# A minibinder for a Posidoniimonas arrestin-like protein

The starting design was a helical minibinder of 77 residues, with its first and fourth helices set against a loop-rich surface of an arrestin-like N-terminal domain-containing protein from Posidoniimonas. Every structure here was predicted and every binding outcome inferred from those structures, with nothing measured.

Target sequence: MTQLSSNPTAPLEPDVVIRFADSRRELDAGETLSASVSVLNADQLECRSAEVSVVWRTVGKGDEDLEVHFFERLLGDAAAFAEPYLIEATLPDSPLSYDGVSVKICWSVRLRLSLGGYRTHVTEAPFRLGAVGAPQAKAPA

Starting binder: SYRKKALEILEYALEPAGDEKIPKKFLKALEKIKEKSKSREELREGFEKAIKSFGLEEYISEEILDDLVFIFNNLMR

Predicted starting complex, target first:
Amino acid sequence: MTQLSSNPTAPLEPDVVIRFADSRRELDAGETLSASVSVLNADQLECRSAEVSVVWRTVGKGDEDLEVHFFERLLGDAAAFAEPYLIEATLPDSPLSYDGVSVKICWSVRLRLSLGGYRTHVTEAPFRLGAVGAPQAKAPA
Amino acid sequence: SYRKKALEILEYALEPAGDEKIPKKFLKALEKIKEKSKSREELREGFEKAIKSFGLEEYISEEILDDLVFIFNNLMR
Repeated sequence: MTQLSSNPTAPLEPDVVIRFADSRRELDAGETLSASVSVLNADQLECRSAEVSVVWRTVGKGDEDLEVHFFERLLGDAAAFAEPYLIEATLPDSPLSYDGVSVKICWSVRLRLSLGGYRTHVTEAPFRLGAVGAPQAKAPA
Repeated sequence: SYRKKALEILEYALEPAGDEKIPKKFLKALEKIKEKSKSREELREGFEKAIKSFGLEEYISEEILDDLVFIFNNLMR
């Protein structure tokens, strides 16, 4: 249980929870990813909109590239997070997650909140996209 | 794109070779090999042969070779 500040004049950090179905963070190519996004202190925030996405990025030498596989923009009551927001996204055949010496491919579910006062907040929950039937890899923390 | 990422890797790995034209030349050779390859195994074999032909074994490790094969193979249709 996360402790919340009782001082109303202090800026509050969003308390974001991204849960994967069955707590699986190692998913197969072609599988439908199911996840929920919760903002536990949403009623104490002035959340104007939110963006939920499934992304992958290249990390390594040179520029970091980010690619969006799935995207939904939440407005109005959906951006209030009165209840968890559910997403489903069919995962592609490629690129698979990869942990190379000169390049890495990193997949995640991403939440971006647009808050009052021109504030933004980003939370990402990593997952691994593997080939069907691939040997199990260490799950990310 | 895979081409940009492959070039970045090659420029870093081949900097000690001291010939600023080699990364682009080698990349072009890899691209031709990709056009001809019908499997990941053919791609890797072709890349290995290209490394030897260019005399780049001391710069391109097995791990870097694996990364290059991954990039070219994993940008599938």

On binder helix 1, K4 formed a salt bridge with target D63, while K5 lay against target T58 and hydrogen-bonded to the D63 backbone. Binder E8 sat near the like-charged D63, I9 touched target S102 and V103, and Y12 rested on target K61.

On helix 4, binder D67 hydrogen-bonded to target Y98, V101 and S102. Binder E63, F70 and I71 packed against target V101, Y98/I105 and V103, respectively, while D66 and N74 made backbone hydrogen bonds to target Y98 and S94.

Each variant carried binder mutations made on the template, meaning the best design up to that point.

## The surface around target Y98 and V103

For the F70L/I71K variant, predicted binding strength shrank sharply. No reliable pose emerged. Trimming the ring that met target Y98 and I105 and putting a charge beside target V103 could each have spoiled nonpolar packing, but their effects were not separated.

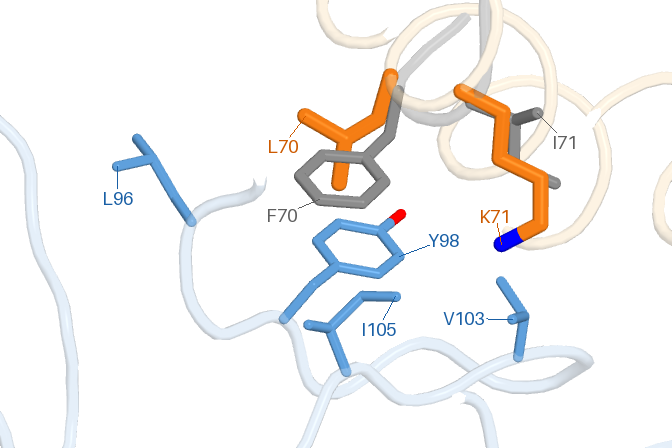
F70L/I71K laid onto the template's pose, with old side chains gray, new ones orange, and target L96, Y98, V103 and I105 blue. These views use one predicted model apiece and draw its polar contacts as dashes; a bond that most other predictions lack is treated as absent in the text.

With I9L, modelled binding worsened. Leucine kept the contact with target S102 but not V103, and binder K4 lost its salt bridge to target D63. Moving the side chain's branch point may have changed how helix 1 sat.

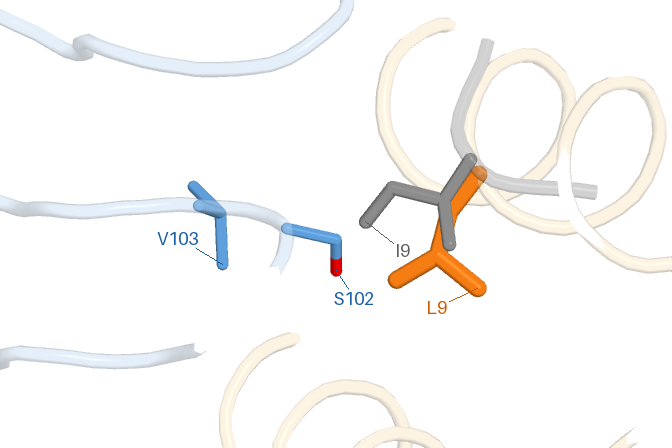
I9L beside target S102 and V103.

D67R left the binder's predicted hold far looser, with no dependable placement on the target. Aspartate had hydrogen-bonded to the backbone of target V101 and S102. A carboxylate can accept bonds from backbone amides, a role that the long, positive arginine presumably could not fill.

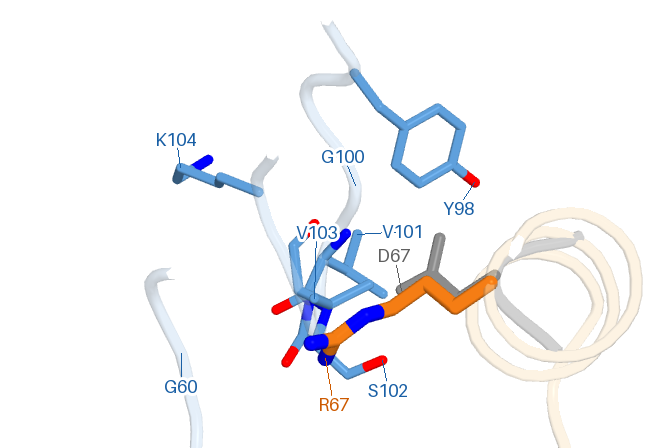
D67R laid onto the template's pose, near target Y98 and G100 through K104.

The I9M variant's computed affinity was lower than the template's. Methionine, like leucine, touched target S102 and missed V103, and a new contact between binder Y2 and target W56 did not compensate. Isoleucine's shape seemed to matter beyond its hydrophobicity.

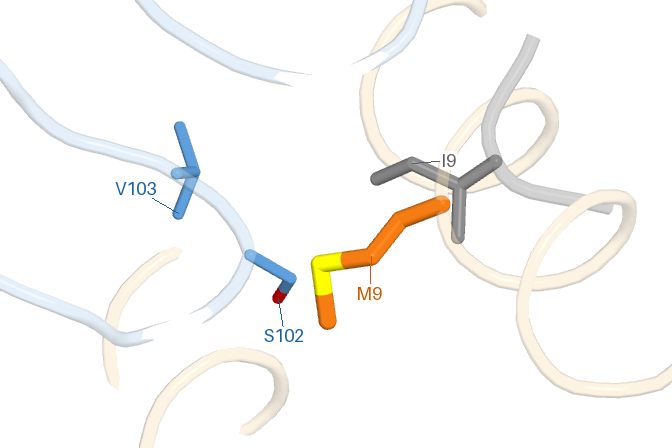
I9M beside target S102 and V103.

According to the model, E63M/D67S likely diminished binding greatly. Binder E63 had rested on target V101 and D67 had bonded into the same loop, but the variant found no convincing pose. Serine was perhaps too short to replace aspartate, though E63M may also have contributed.

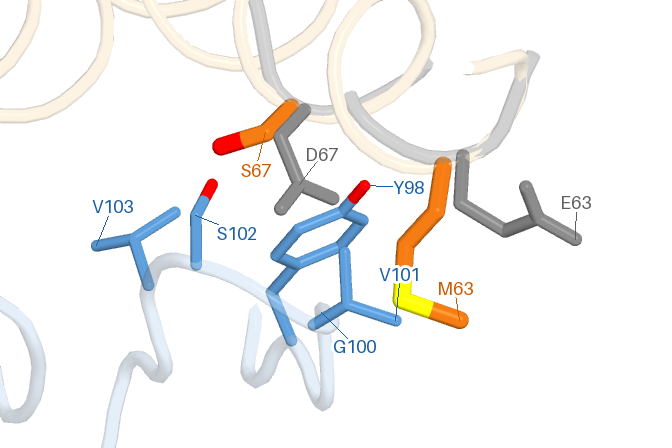
E63M/D67S laid onto the template's pose, near target Y98 and G100 through V103.

Swapped into the template, D67E/F70V severely impaired predicted binding. Glutamate kept the charge but lengthened the side chain, and valine removed the ring that had met target Y98 and I105. The pose was too uncertain to show which mattered.

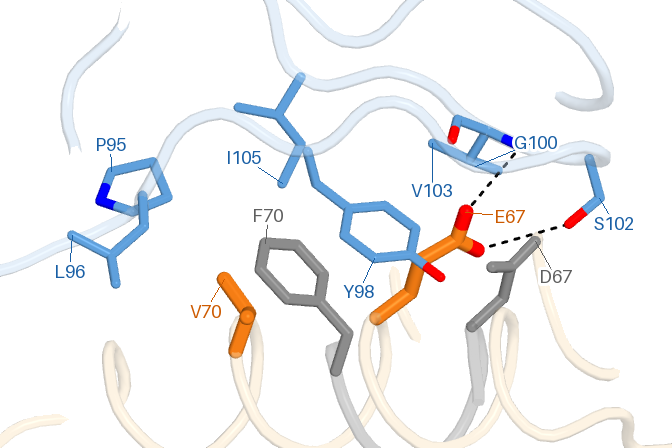
D67E/F70V among target residues including Y98, S102, V103 and I105.

For the F70T/N74Q variant, predicted binding strength grew greatly, and it became the template. Binder T70 kept the contact with target Y98 and gave up I105. Binder Q74 exchanged a backbone hydrogen bond to target S94 for packing against P95 and L96 and a bond to the L96 backbone, plausibly through its longer reach.

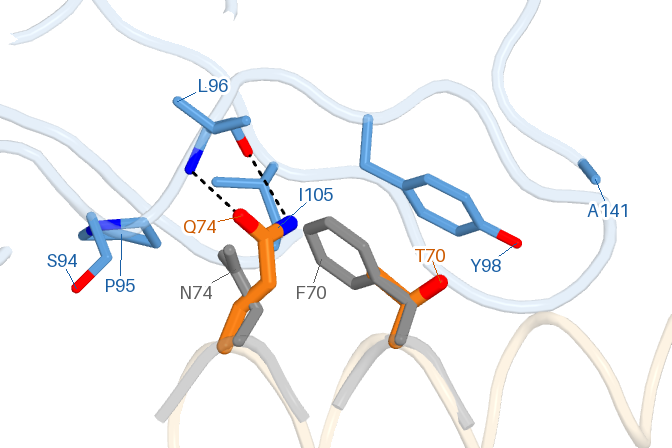
F70T/N74Q with target S94, P95, L96, Y98 and I105.

With Y12L/D67E, modelled binding became much worse. Binder L12 still touched target K61 and E67 bonded extensively to the target's V101–V103 backbone, but binder K5 and I9 lost target V103, and I9 also lost S102. The longer acid may have displaced helix 1, although Y12L could share the blame.

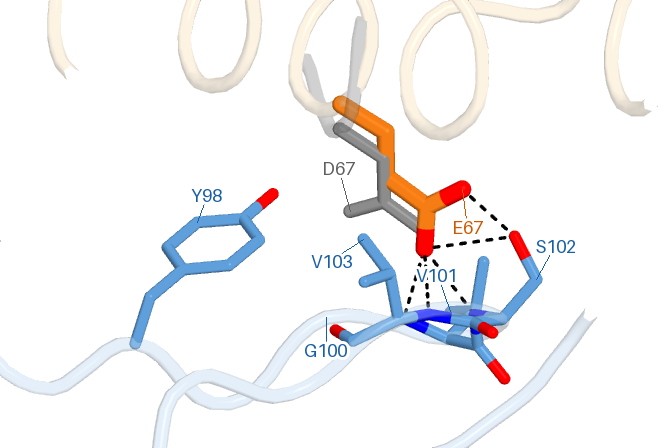
D67E with target Y98 and G100 through V103.

D67F left the expected hold on the target far looser, and no trustworthy pose remained. A phenyl ring could make none of aspartate's side-chain hydrogen bonds and was probably too bulky for the target loop.

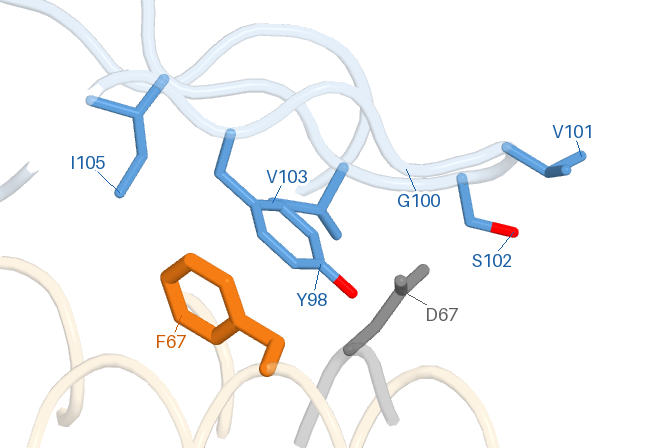
D67F with target Y98, G100 through V103, and I105.

The E35K/D66E variant's computed affinity was higher, and both mutations were carried forward. Binder position 35, on helix 2, had no lasting target contact before or after, and position 66 only grazed target Y98 with either acid. Binder E8 gained a hydrogen bond to the backbone of target G62, but the mutated residues' own contacts did not explain the gain.

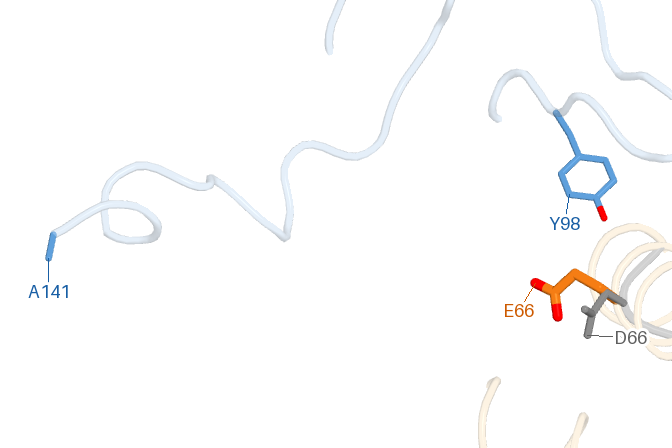
D66E with target Y98 and A141.

## Helix 1 and the target's K61 loop

According to the model, K5R likely had little effect on binding, and the template kept lysine. Arginine retained the contacts with target T58 and the D63 backbone, adding hydrogen bonds to T58 and packing against V103. These extra contacts brought no evident benefit.

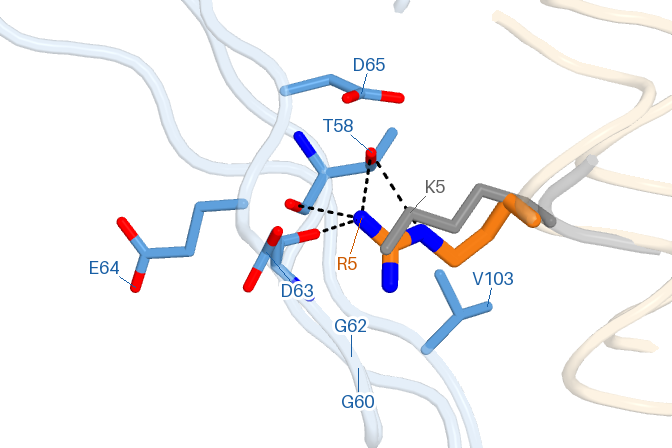
K5R among target residues including T58, D63, D65 and V103.

Introducing Y12E boosted predicted binding, and this variant became the template. Where tyrosine had only leaned on target K61, glutamate formed a salt bridge, the likely source of the gain. Binder K4 also gained a salt bridge to target D63, and K5 a hydrogen bond to target T58. Binder I9, L75 and R77 lost contacts with target V103, P95 and S94, respectively, so the I9–V103 contact was not indispensable.

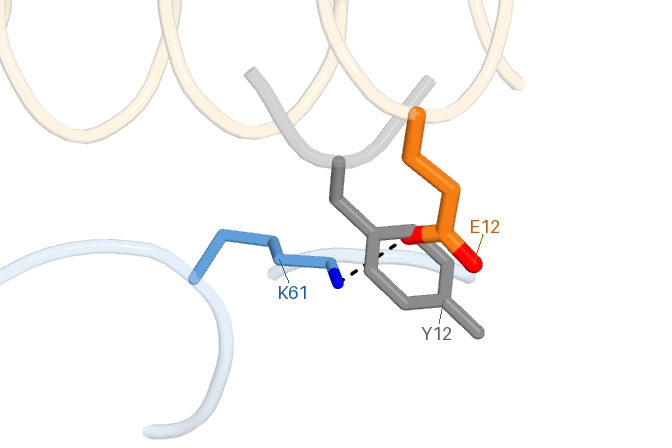
Y12E beside target K61.

## Helix 4 and the target's P95–V103 stretch

For the D67K/Q74I variant, predicted binding strength fell steeply, and no credible pose was found. Lysine reversed the charge facing the backbone of target V101 and S102, while isoleucine lacked the amide that had bonded to target L96. The earlier single mutations of D67 suggested that lysine alone might have sufficed.

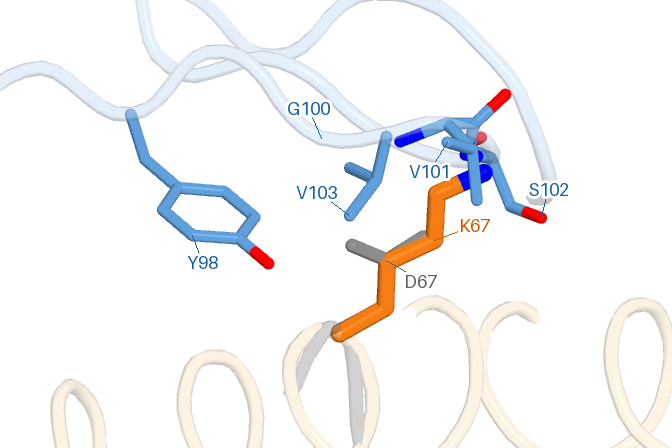
D67K laid onto the template's pose, near target Y98 and G100 through V103.

With the reversion T70F, modelled binding worsened greatly. The ring touched target Y98 and regained I105, yet binder K4 lost its packing against target D63, and K5 lost target K61 and a salt bridge to D65. Some contacts appeared elsewhere, but the bulk may have shifted helix 1 unfavorably. This variant isolated T70 as an important contributor.

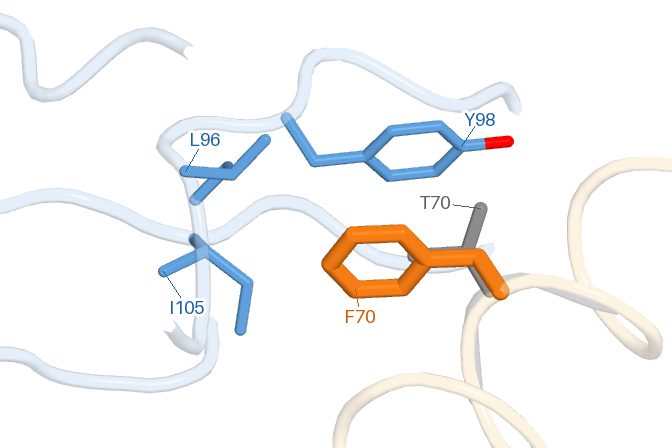
T70F with target L96, Y98 and I105.

## The flanks at target D63 and L96

K5D/T70I left the predicted hold much looser. Binder D5 still met target T58 but lost lysine's contacts with K61, D63 and D65, while binder I70 still touched target Y98. Repulsion from the target's two aspartates was a plausible cause, though a cost from isoleucine could not be excluded.

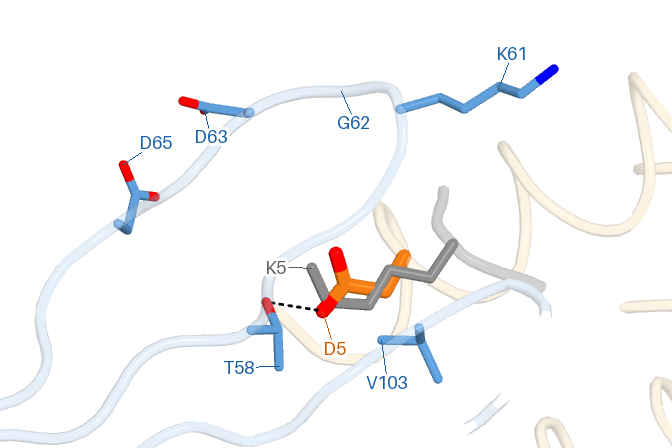
K5D among target residues including T58, K61, D63 and D65.

The K4M/E12Q variant's computed affinity was lower than the template's. Binder M4 no longer held target G62 or D63, and Q12 touched target K61 without pairing charges. Each mutation removed a salt bridge, and binder K5 lost its own to target D65, so weaker charge pairing probably explained the decline.

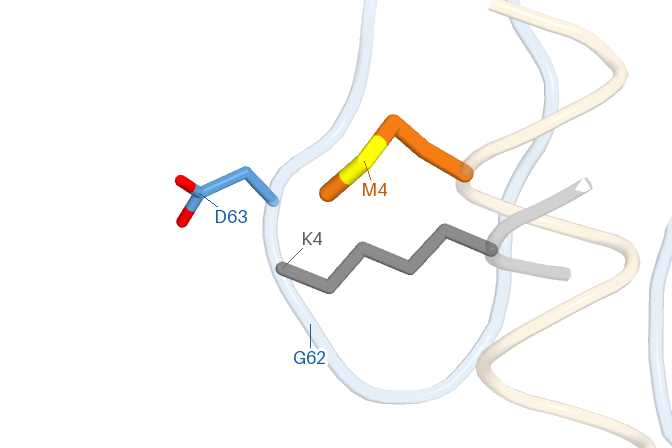
K4M beside target G62 and D63.

According to the model, Q74N likely diminished binding. Asparagine still touched target P95 but lost both the packing and the backbone hydrogen bond at L96. Since the two amides differ by one methylene, reach seemed to be glutamine's advantage.

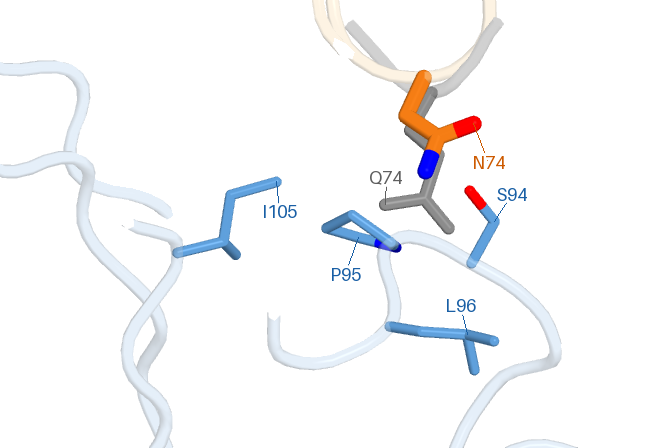
Q74N with target S94, P95, L96 and I105.

Placed in the template, E8Q/E63L impaired predicted binding. Binder E8 had packed against target K61 and bonded to the G62 backbone, whereas Q8 only brushed that loop, and binder K5 lost its salt bridge to target D65. Binder L63 still rested on target V101. The contacts pointed toward E8Q, but neither mutation was tried alone.

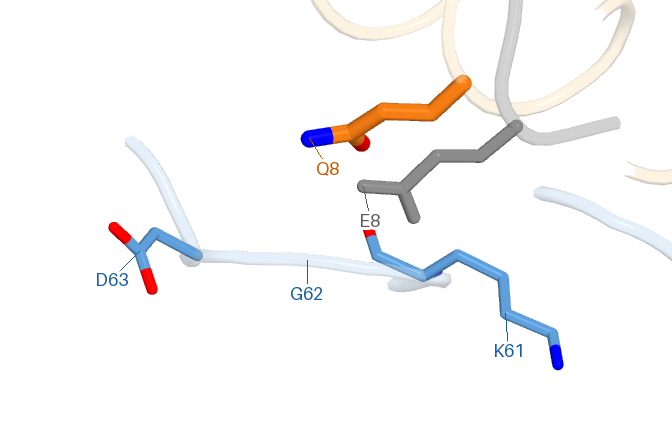
E8Q beside target K61, G62 and D63.

## The interface as a whole

The best design carried Y12E/E35K/D66E/F70T/N74Q. It had a confidently modelled interface and was predicted to bind far better than the starting design.

Final binder: SYRKKALEILEEALEPAGDEKIPKKFLKALEKIKKKSKSREELREGFEKAIKSFGLEEYISEEILEDLVTIFNQLMR

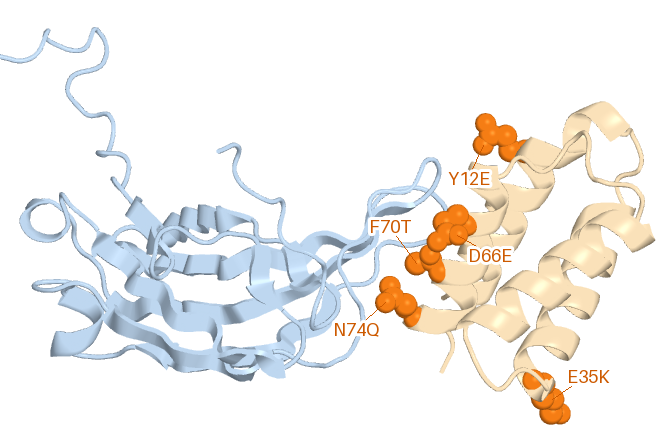
The final complex, with the target pale blue, the binder pale orange, and side chains that differ from the start as orange spheres.

On binder helix 4, the predictions favored aspartate at 67, bonded to target Y98 and the V101–S102 backbone. Every variant that replaced it fared far worse, including those with glutamate. They preferred small, polar threonine over phenylalanine at 70, and glutamine over asparagine at 74, where it reached target L96. Binder I71 and L75 supplied nonpolar packing against target V103 and W56/I105, though neither was tested alone.

On binder helix 1, the predictions favored complementary charges: positive residues at 4 and 5 facing target D63 and D65, with arginine tolerated at 5, and glutamates at 8 and 12 beside target K61 and G62. Isoleucine suited position 9 better than leucine or methionine. The changes to avoid, on these predictions, were replacing binder D67, restoring the ring at 70, shortening Q74 and, judging from paired mutations, neutralizing or reversing the helix 1 charges.